The target is the bacterial ribosome association toxin RatA.

Target sequence: MPFVKETVYINAPPEKVYDVIADVENFWRFSNLIKSITASGAATYHWIVNVYGIELEWEAKVVENIKPTRFAWESISGVENSGAYILESTKDGTNVIFSMEYHLPNLILEKLAQVVTGGFMEKVASEILANVKKELEVS

Starting minibinder sequence: DDRFAGFAKDQQTVLREYRRVLRDARRNGGDVVSAAFRFLDRAVKTTDVNFNDDPTDELVAVAAELA

Folding the sequences together gives this model.
Amino acid sequence: MPFVKETVYINAPPEKVYDVIADVENFWRFSNLIKSITASGAATYHWIVNVYGIELEWEAKVVENIKPTRFAWESISGVENSGAYILESTKDGTNVIFSMEYHLPNLILEKLAQVVTGGFMEKVASEILANVKKELEVS
Amino acid sequence: DDRFAGFAKDQQTVLREYRRVLRDARRNGGDVVSAAFRFLDRAVKTTDVNFNDDPTDELVAVAAELA
Repeated sequence: MPFVKETVYINAPPEKVYDVIADVENFWRFSNLIKSITASGAATYHWIVNVYGIELEWEAKVVENIKPTRFAWESISGVENSGAYILESTKDGTNVIFSMEYHLPNLILEKLAQVVTGGFMEKVASEILANVKKELEVS
Repeated sequence: DDRFAGFAKDQQTVLREYRRVLRDARRNGGDVVSAAFRFLDRAVKTTDVNFNDDPTDELVAVAAELA
């Protein structure tokens, strides 16, 4: 099962970091790959993402929303994925730990991604975290 | 000359078309990896051809060689 884990240190209070992460419908701004995120039910969001020219869609339900320390989701339809943001407070900022398990629509695409993209999902996750950091550290 | 000859005939048909599509993408200055993803996503959705195990490795190898 494909799994990605990335961390970033953000020089901002965990409450502010959490508010950015938990604002799910506006999270698209942190990656060009995210085409839309639309609220579709109670704590449920419809995601449309374009990866290498293919459109991936899923419904994600927030299953933990413990401000300011833990925000977690599970897919309930479409592309299977689940994951969490864990925020650890420090004196001067926040350590953000992102983890996600995922399946592409089929095993062929999963294998292709692993072999020919050189850690694509790690790069995307790292870029998202860097963009979140950039937004929170710009004053 | 026929690297695909050891696969089932329906698999061979898909493998040859896949390689042709990827070669065309490369020849036209396109993104071979994107062409591979698009082809395979469509093939899984539109055919009954089974690519588990050895055929999957071959599809990945063709993309890696052409990308």

All structures and binding effects described here were computed, and experiments would be needed to confirm them.

The first variant, p.Val33Met, changed a residue in the binder's second helix that rested against the target's Tyr52 and Val116. With this substitution, the modelled complex seemed more loosely bound. No reliable binding arrangement emerged, so methionine's contacts could not be assigned. Its long, flexible side chain may have fitted this spot less well than compact valine, and the starting design remained the parent sequence.

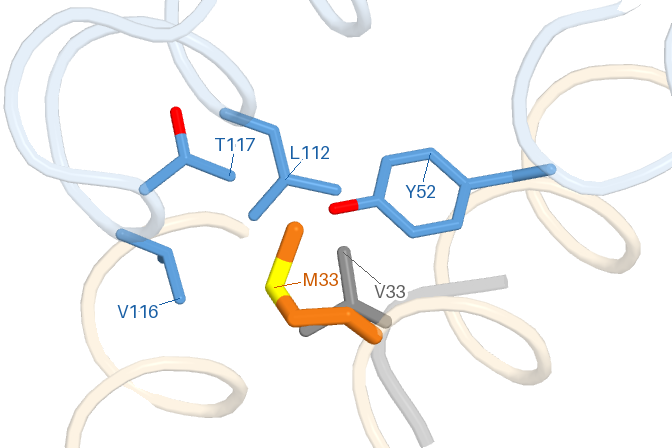
Close-up of p.Val33Met with the target's Tyr52, Leu112, Val116 and Thr117, showing the old side chain in gray, the new one in orange and target residues in blue. Each close-up shows one of several predicted models, with close polar atoms joined by dashes; the text follows the consensus of the predictions, so the two can differ.

In the binder's third helix, p.Val60His replaced a valine that lay against Lys111, Leu112 and Val115 of a target helix. Introducing it sharply lowered the predicted affinity. The binder could no longer be placed with confidence, perhaps because a larger, polar ring suited this greasy surface poorly. Even lysine offers such a surface, through the hydrocarbon stretch before its charged tip. Val60 stayed.

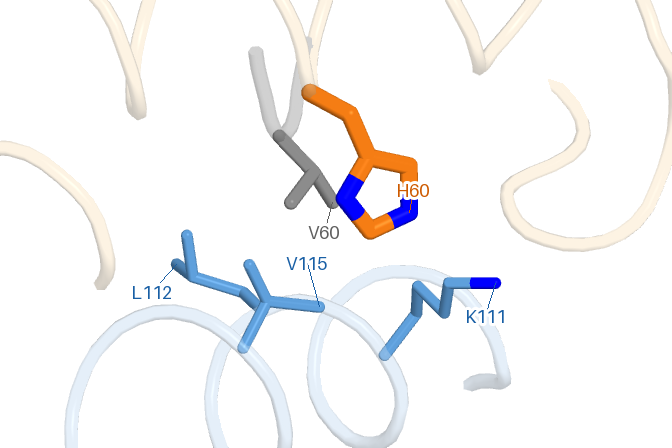
The p.Val60His variant laid onto the parent's pose, with the target's Lys111, Leu112 and Val115.

One turn along the same helix, p.Ala63Trp altered a residue that only grazed the target's Leu112 and Val116. Next to the parent sequence, this variant was predicted to bind far worse, and it yielded no trustworthy pose. A light contact need not mean that there is room to fill, and tryptophan's double ring probably demanded more space than was available. Alanine was kept.

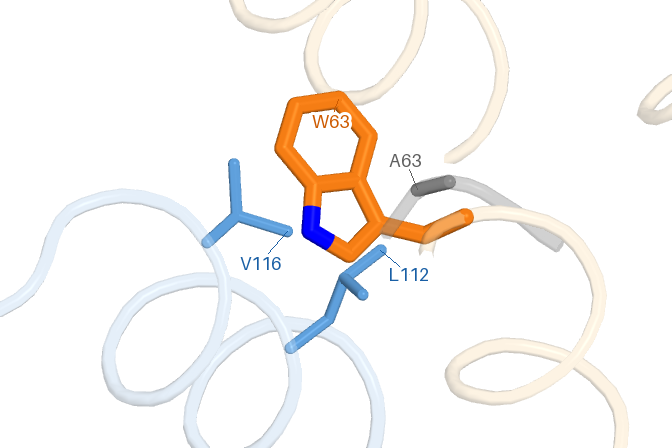
Close-up of p.Ala63Trp beside the target's Leu112 and Val116.

The pair p.Val44Leu/p.Asp57Tyr changed two binder helices at once. Val44, in the second, touched the target's loop residue Asn106, while Asp57, in the third, formed a salt bridge with the target's Lys111. The computed complex seemed much more loosely bound, and its geometry was uncertain. Tyrosine cannot supply aspartate's negative charge, and leucine may have crowded the loop, but their effects could not be separated. Neither was retained.

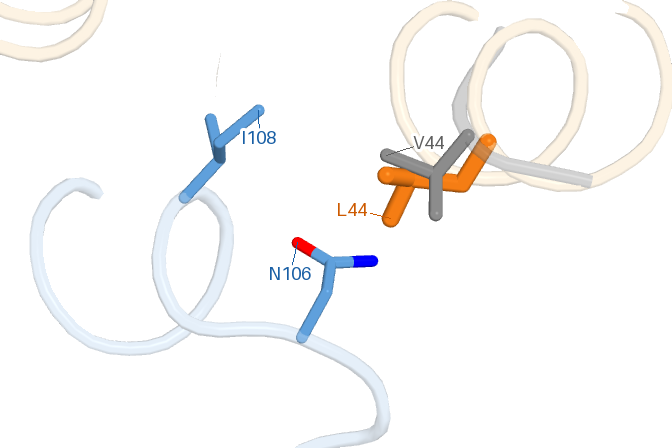
The p.Val44Leu substitution near the target's Asn106 and Ile108, with the variant laid onto the parent's pose.

With p.Asp41His, the change fell on a second-helix residue that contacted Ile54 on a target strand. Introducing histidine raised the predicted affinity. His41 kept that contact and also reached the target's Pro105 and Leu109, although elsewhere the binder's Ser34 lost touch with Tyr52, and its Phe37 with Thr117. A flat, mostly uncharged ring plausibly covered this nonpolar patch better than a short carboxylate, which is costly to take out of water. This variant became the parent sequence.

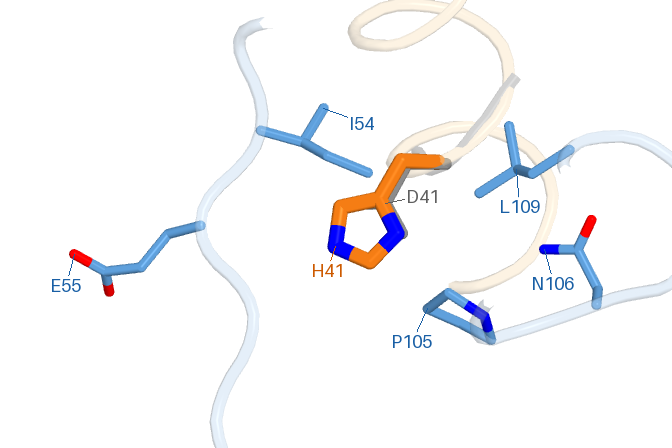
Close-up of p.Asp41His among the target's Ile54, Glu55, Pro105, Asn106 and Leu109.

The substitution p.Thr56Val affected a third-helix residue that sat against the target's Ile108 and Lys111. Compared with the new parent, the variant was predicted to bind far worse, with no dependable placement on the target. Threonine and valine have nearly the same shape, which points to the missing hydroxyl group. It may have steadied the binder's helix or suited a partly wet edge of the interface, though the contacts did not establish either role. Thr56 was left in place.

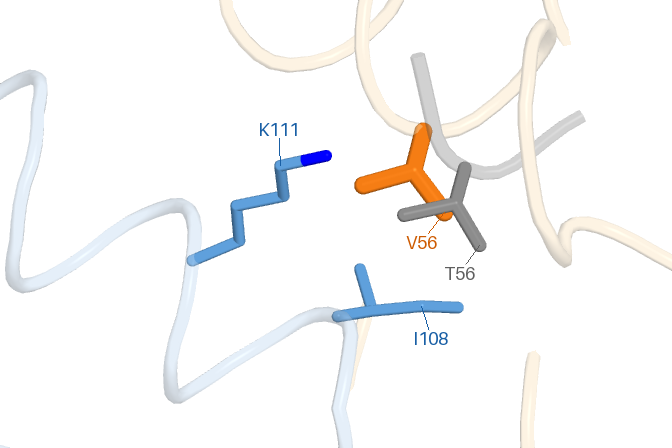
Close-up of p.Thr56Val with the target's Ile108 and Lys111.

In the binder's first helix, p.Arg23Leu replaced an arginine that had no lasting contact with the target. With leucine there, the modelled complex seemed more tightly bound. Leu23 made no stable contact either, so the interface did not explain the gain. An indirect effect on the binder's fold or charge was possible. The substitution joined His41 in the parent sequence.

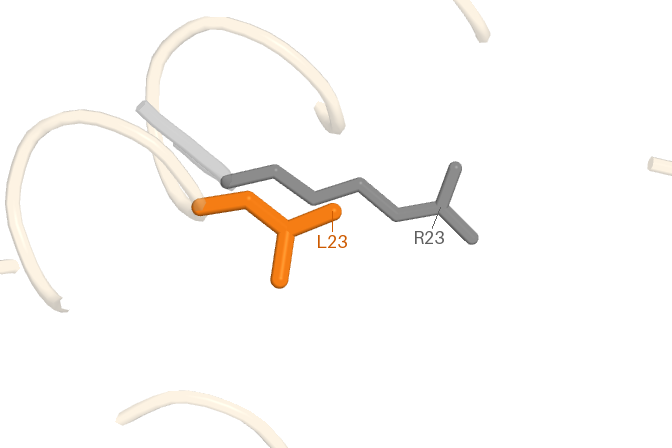
Close-up of p.Arg23Leu, with no target residue near enough to be drawn.

The variant p.Asp1Ser/p.Phe39Tyr altered the binder's amino terminus and a second-helix residue, neither of which consistently touched the target. Together, the substitutions raised the computed affinity. The new residues also stayed clear of the target, leaving the improvement unexplained by contacts. One substitution removed a negative charge and the other added a hydroxyl to a ring, but neither could be credited alone. Both were carried forward.

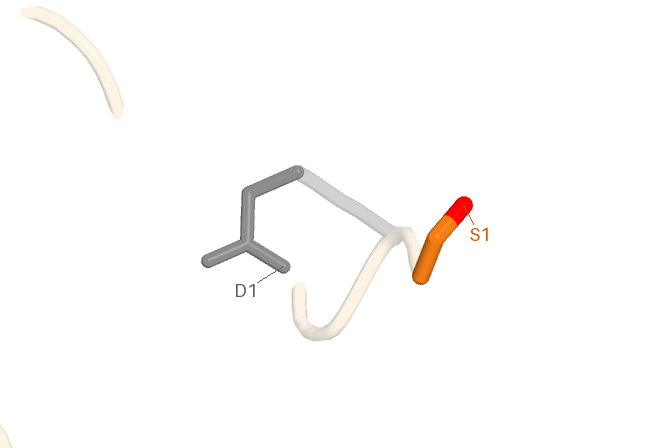
The p.Asp1Ser substitution, with the old binder laid onto the new pose and no target residue close enough to show.

Returning to binder position 41, p.His41Val replaced the ring that lay over the target's Ile54, Pro105 and Leu109. Relative to the parent sequence, predicted binding was far worse, and no convincing pose was found. Valine is hydrophobic, but it is short and branches next to the backbone, so it probably could not span the patch as histidine had. His41 remained.

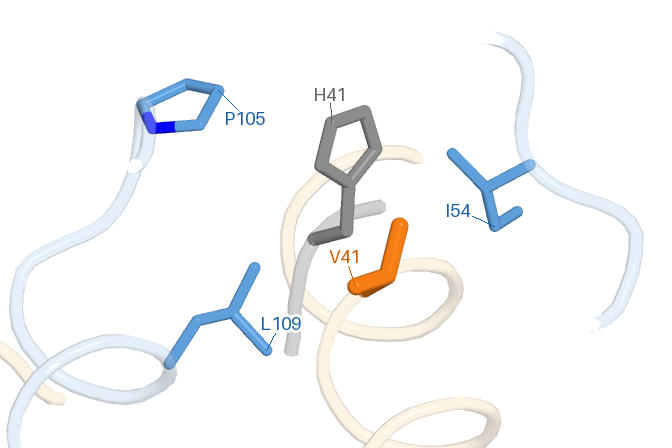
Close-up of p.His41Val facing the target's Ile54, Pro105 and Leu109.

In the loop between the binder's second and third helices, p.Phe51Tyr added a hydroxyl to a ring that leaned on the target's Ile108. The resulting complex seemed more loosely bound in the prediction. Tyr51 held no steady contact with the target, suggesting that the more polar ring was less at home against isoleucine or needed a different orientation. The parent kept phenylalanine.

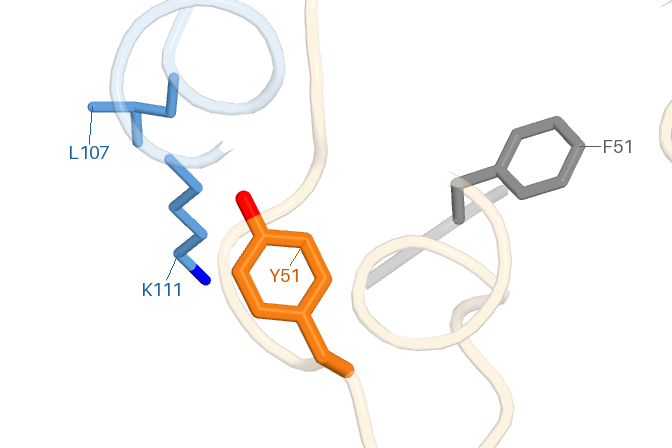
The p.Phe51Tyr substitution near the target's Leu107 and Lys111, with the old binder laid onto the new pose.

The substitution p.Ala36Leu enlarged a second-helix residue that just brushed the target's Leu112. Introducing it greatly lowered the expected affinity and left the binder without a well-defined position. As at Ala63, the small side chain may have been what let the surfaces approach closely, or let the binder's own helices pack together. Leucine was not adopted.

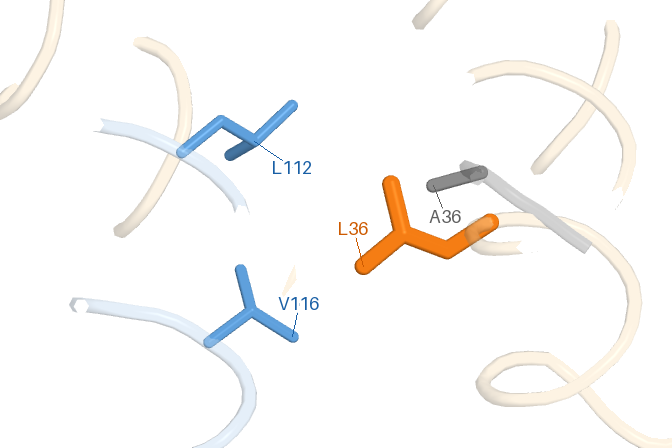
Close-up of p.Ala36Leu with the target's Leu112 and Val116.

The combination p.Phe51Tyr/p.Leu59Met changed two binder residues beside the target's Ile108. Phe51 rested on it, whereas Leu59, in the third helix, by then made only glancing contact. Next to the parent sequence, the variant was predicted to bind far worse, and its pose was unreliable. The drop exceeded that with Tyr51 alone, so methionine may have further loosened this corner, although it was never tried by itself. Both substitutions were set aside.

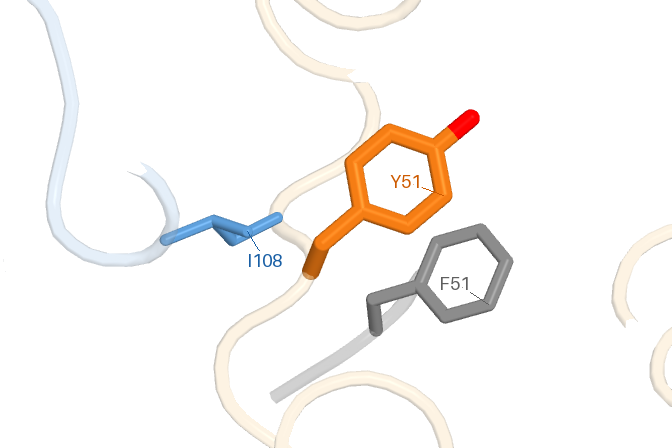
The p.Phe51Tyr substitution of this paired variant, beside the target's Ile108.

In p.His41Leu/p.Val60Asp, the binder exchanged the histidine covering the target's Ile54, Pro105 and Leu109, along with the valine meeting its Lys111, Leu112 and Val115. With both changes, the modelled complex seemed much more loosely bound, and no clear arrangement emerged. Aspartate might look like a partner for Lys111, but it would also bring a charge up against nonpolar neighbours. Leucine, meanwhile, lacks histidine's flat ring. Either could have been responsible, and the parent sequence was unchanged.

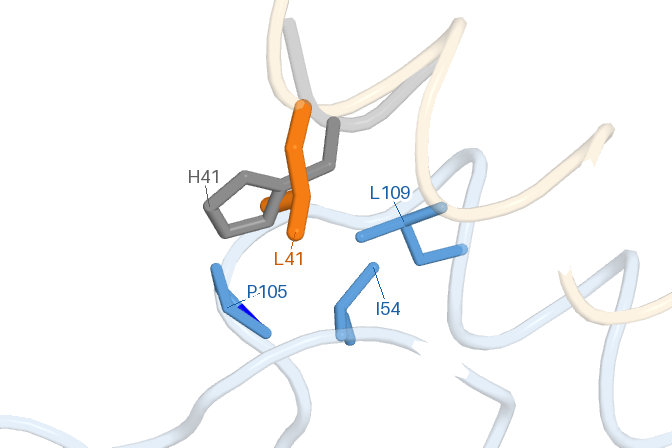
The p.His41Leu substitution with the target's Ile54, Pro105 and Leu109, the variant being laid onto the parent's pose.

The variant p.Pro55Ala changed a residue early in the binder's third helix that had no persistent target contact. Introducing alanine raised the predicted affinity. Ala55 likewise stayed off the target, so the contacts offered no explanation. Removing proline's backbone constraint may have let the neighbouring Thr56 and the rest of the helix settle more favorably. The substitution entered the parent sequence.

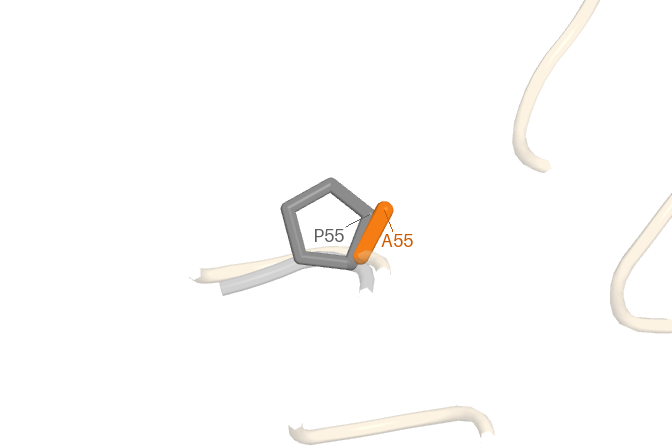
Close-up of p.Pro55Ala, with no target residue within drawing range.

With p.Ala63Ser, a small polar residue replaced the binder alanine that skimmed the target's Leu112 and Val116. Against the updated parent, this variant was expected to bind worse. Ser63 touched the same residues just as lightly, while the binder's Ala67 gained contact with Val116 and its Val60 lost contact with Leu112. Serine's hydroxyl and weaker preference for helices may have shifted the packing. Taken with the tryptophan result, this suggested a position that needed to be both small and nonpolar, and Ala63 stayed.

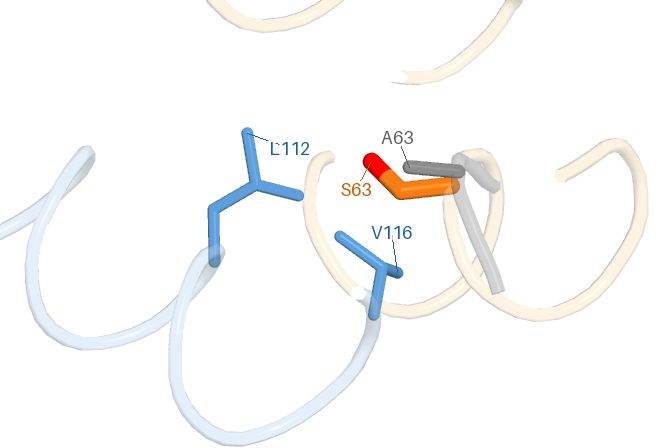
Close-up of p.Ala63Ser next to the target's Leu112 and Val116.

The substitution p.Val60Gln again changed the binder valine set against the target's Lys111, Leu112 and Val115. The computed complex seemed far more loosely bound, and the binder's placement was uncertain. Glutamine is uncharged, yet it fared much as histidine and the aspartate-containing pair had. All three brought polar groups to this surface, which made a need for valine's compact hydrocarbon the simplest reading. Valine was retained.

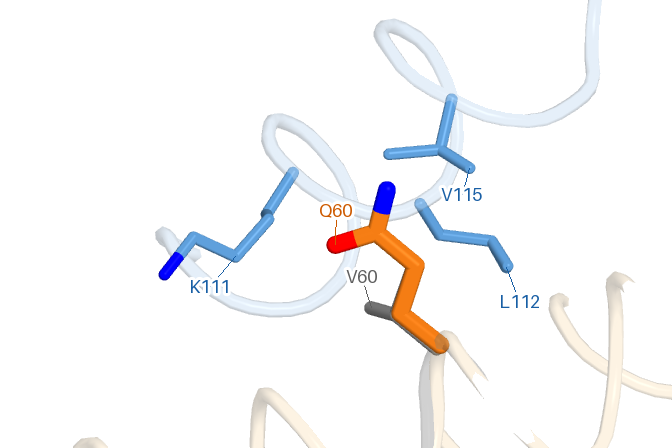
The p.Val60Gln variant laid onto the parent's pose, alongside the target's Lys111, Leu112 and Val115.

Farther along the binder's third helix, p.Ala64Tyr replaced a residue in faint contact with the target's Val115 and Val116. Introducing tyrosine left the predicted affinity about the same. Tyr64 did settle against both valines, so this position had room for a large ring, probably because it lay at the rim of the interface. The fuller contact brought no clear benefit, and the parent kept alanine.

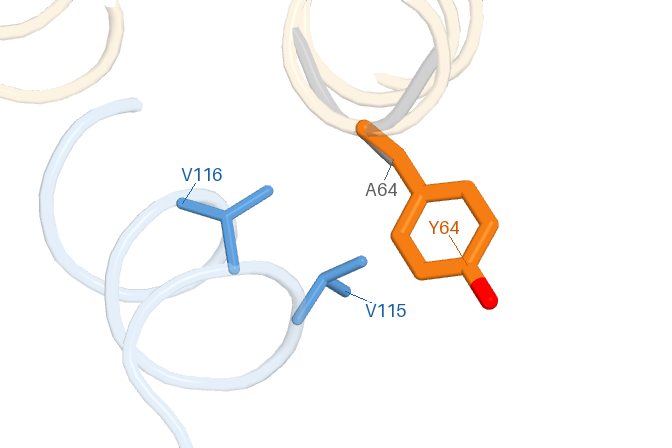
Close-up of p.Ala64Tyr with the target's Val115 and Val116.

The variant p.His41Phe put a different ring in place of the binder histidine that met the target's Ile54, Pro105 and Leu109. Next to the parent sequence, it was predicted to bind worse. Phe41 touched the same residues, so the list of contacts did not account for the difference. The loss was smaller than with valine, consistent with a preference for a flat ring, while histidine's smaller size or polar nitrogens may have suited the site better still. His41 was kept.

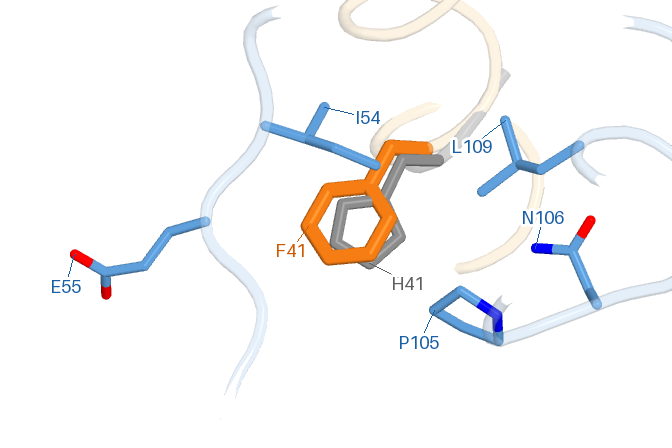
Close-up of p.His41Phe among the target's Ile54, Glu55, Pro105, Asn106 and Leu109.

The best design overall therefore carried p.Asp1Ser/p.Arg23Leu/p.Phe39Tyr/p.Asp41His/p.Pro55Ala. It was predicted to bind far better than the starting design, with a confidently modelled interface.

Final minibinder sequence: SDRFAGFAKDQQTVLREYRRVLLDARRNGGDVVSAAFRYLHRAVKTTDVNFNDDATDELVAVAAELA

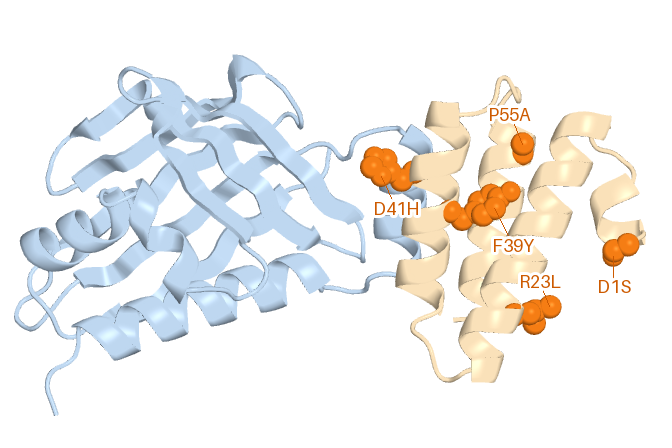
The whole final complex, with the target in pale blue, the binder in pale orange and the side chains that differ from the start as orange spheres.

Taken together, the predictions favored a closely fitted, largely nonpolar face against the target helix running from Ile108 to Val116, and against the nearby Tyr52, Ile54 and Pro105. The binder's Phe37, never varied, lay at the centre, touching the target's Tyr52, Leu109, Leu112, Ala113 and Thr117. The binder's Leu40, Phe51 and Thr56 gathered around Ile108, while its Arg38 and Val44 met the target loops at Gly53 and Asn106.

Among the binder residues tried, the predictions favored histidine at 41 to span the target's Ile54, Pro105 and Leu109, valine at 33 against Val116, and valine at 60 against Lys111, Leu112 and Val115. They also favored phenylalanine at 51, hydroxyl-bearing threonine at 56, and small, nonpolar alanine at 36 and 63. They argued against added bulk at 33, 36 or 63, against polar side chains at 60 or 63, and against assuming that a greasier residue would help at 41 or 56. Position 64 accepted a large ring without predicted gain. Because His41 was the only retained substitution in steady contact with the target, the predictions also favored exploring residues outside the interface while preserving the fit of those within it.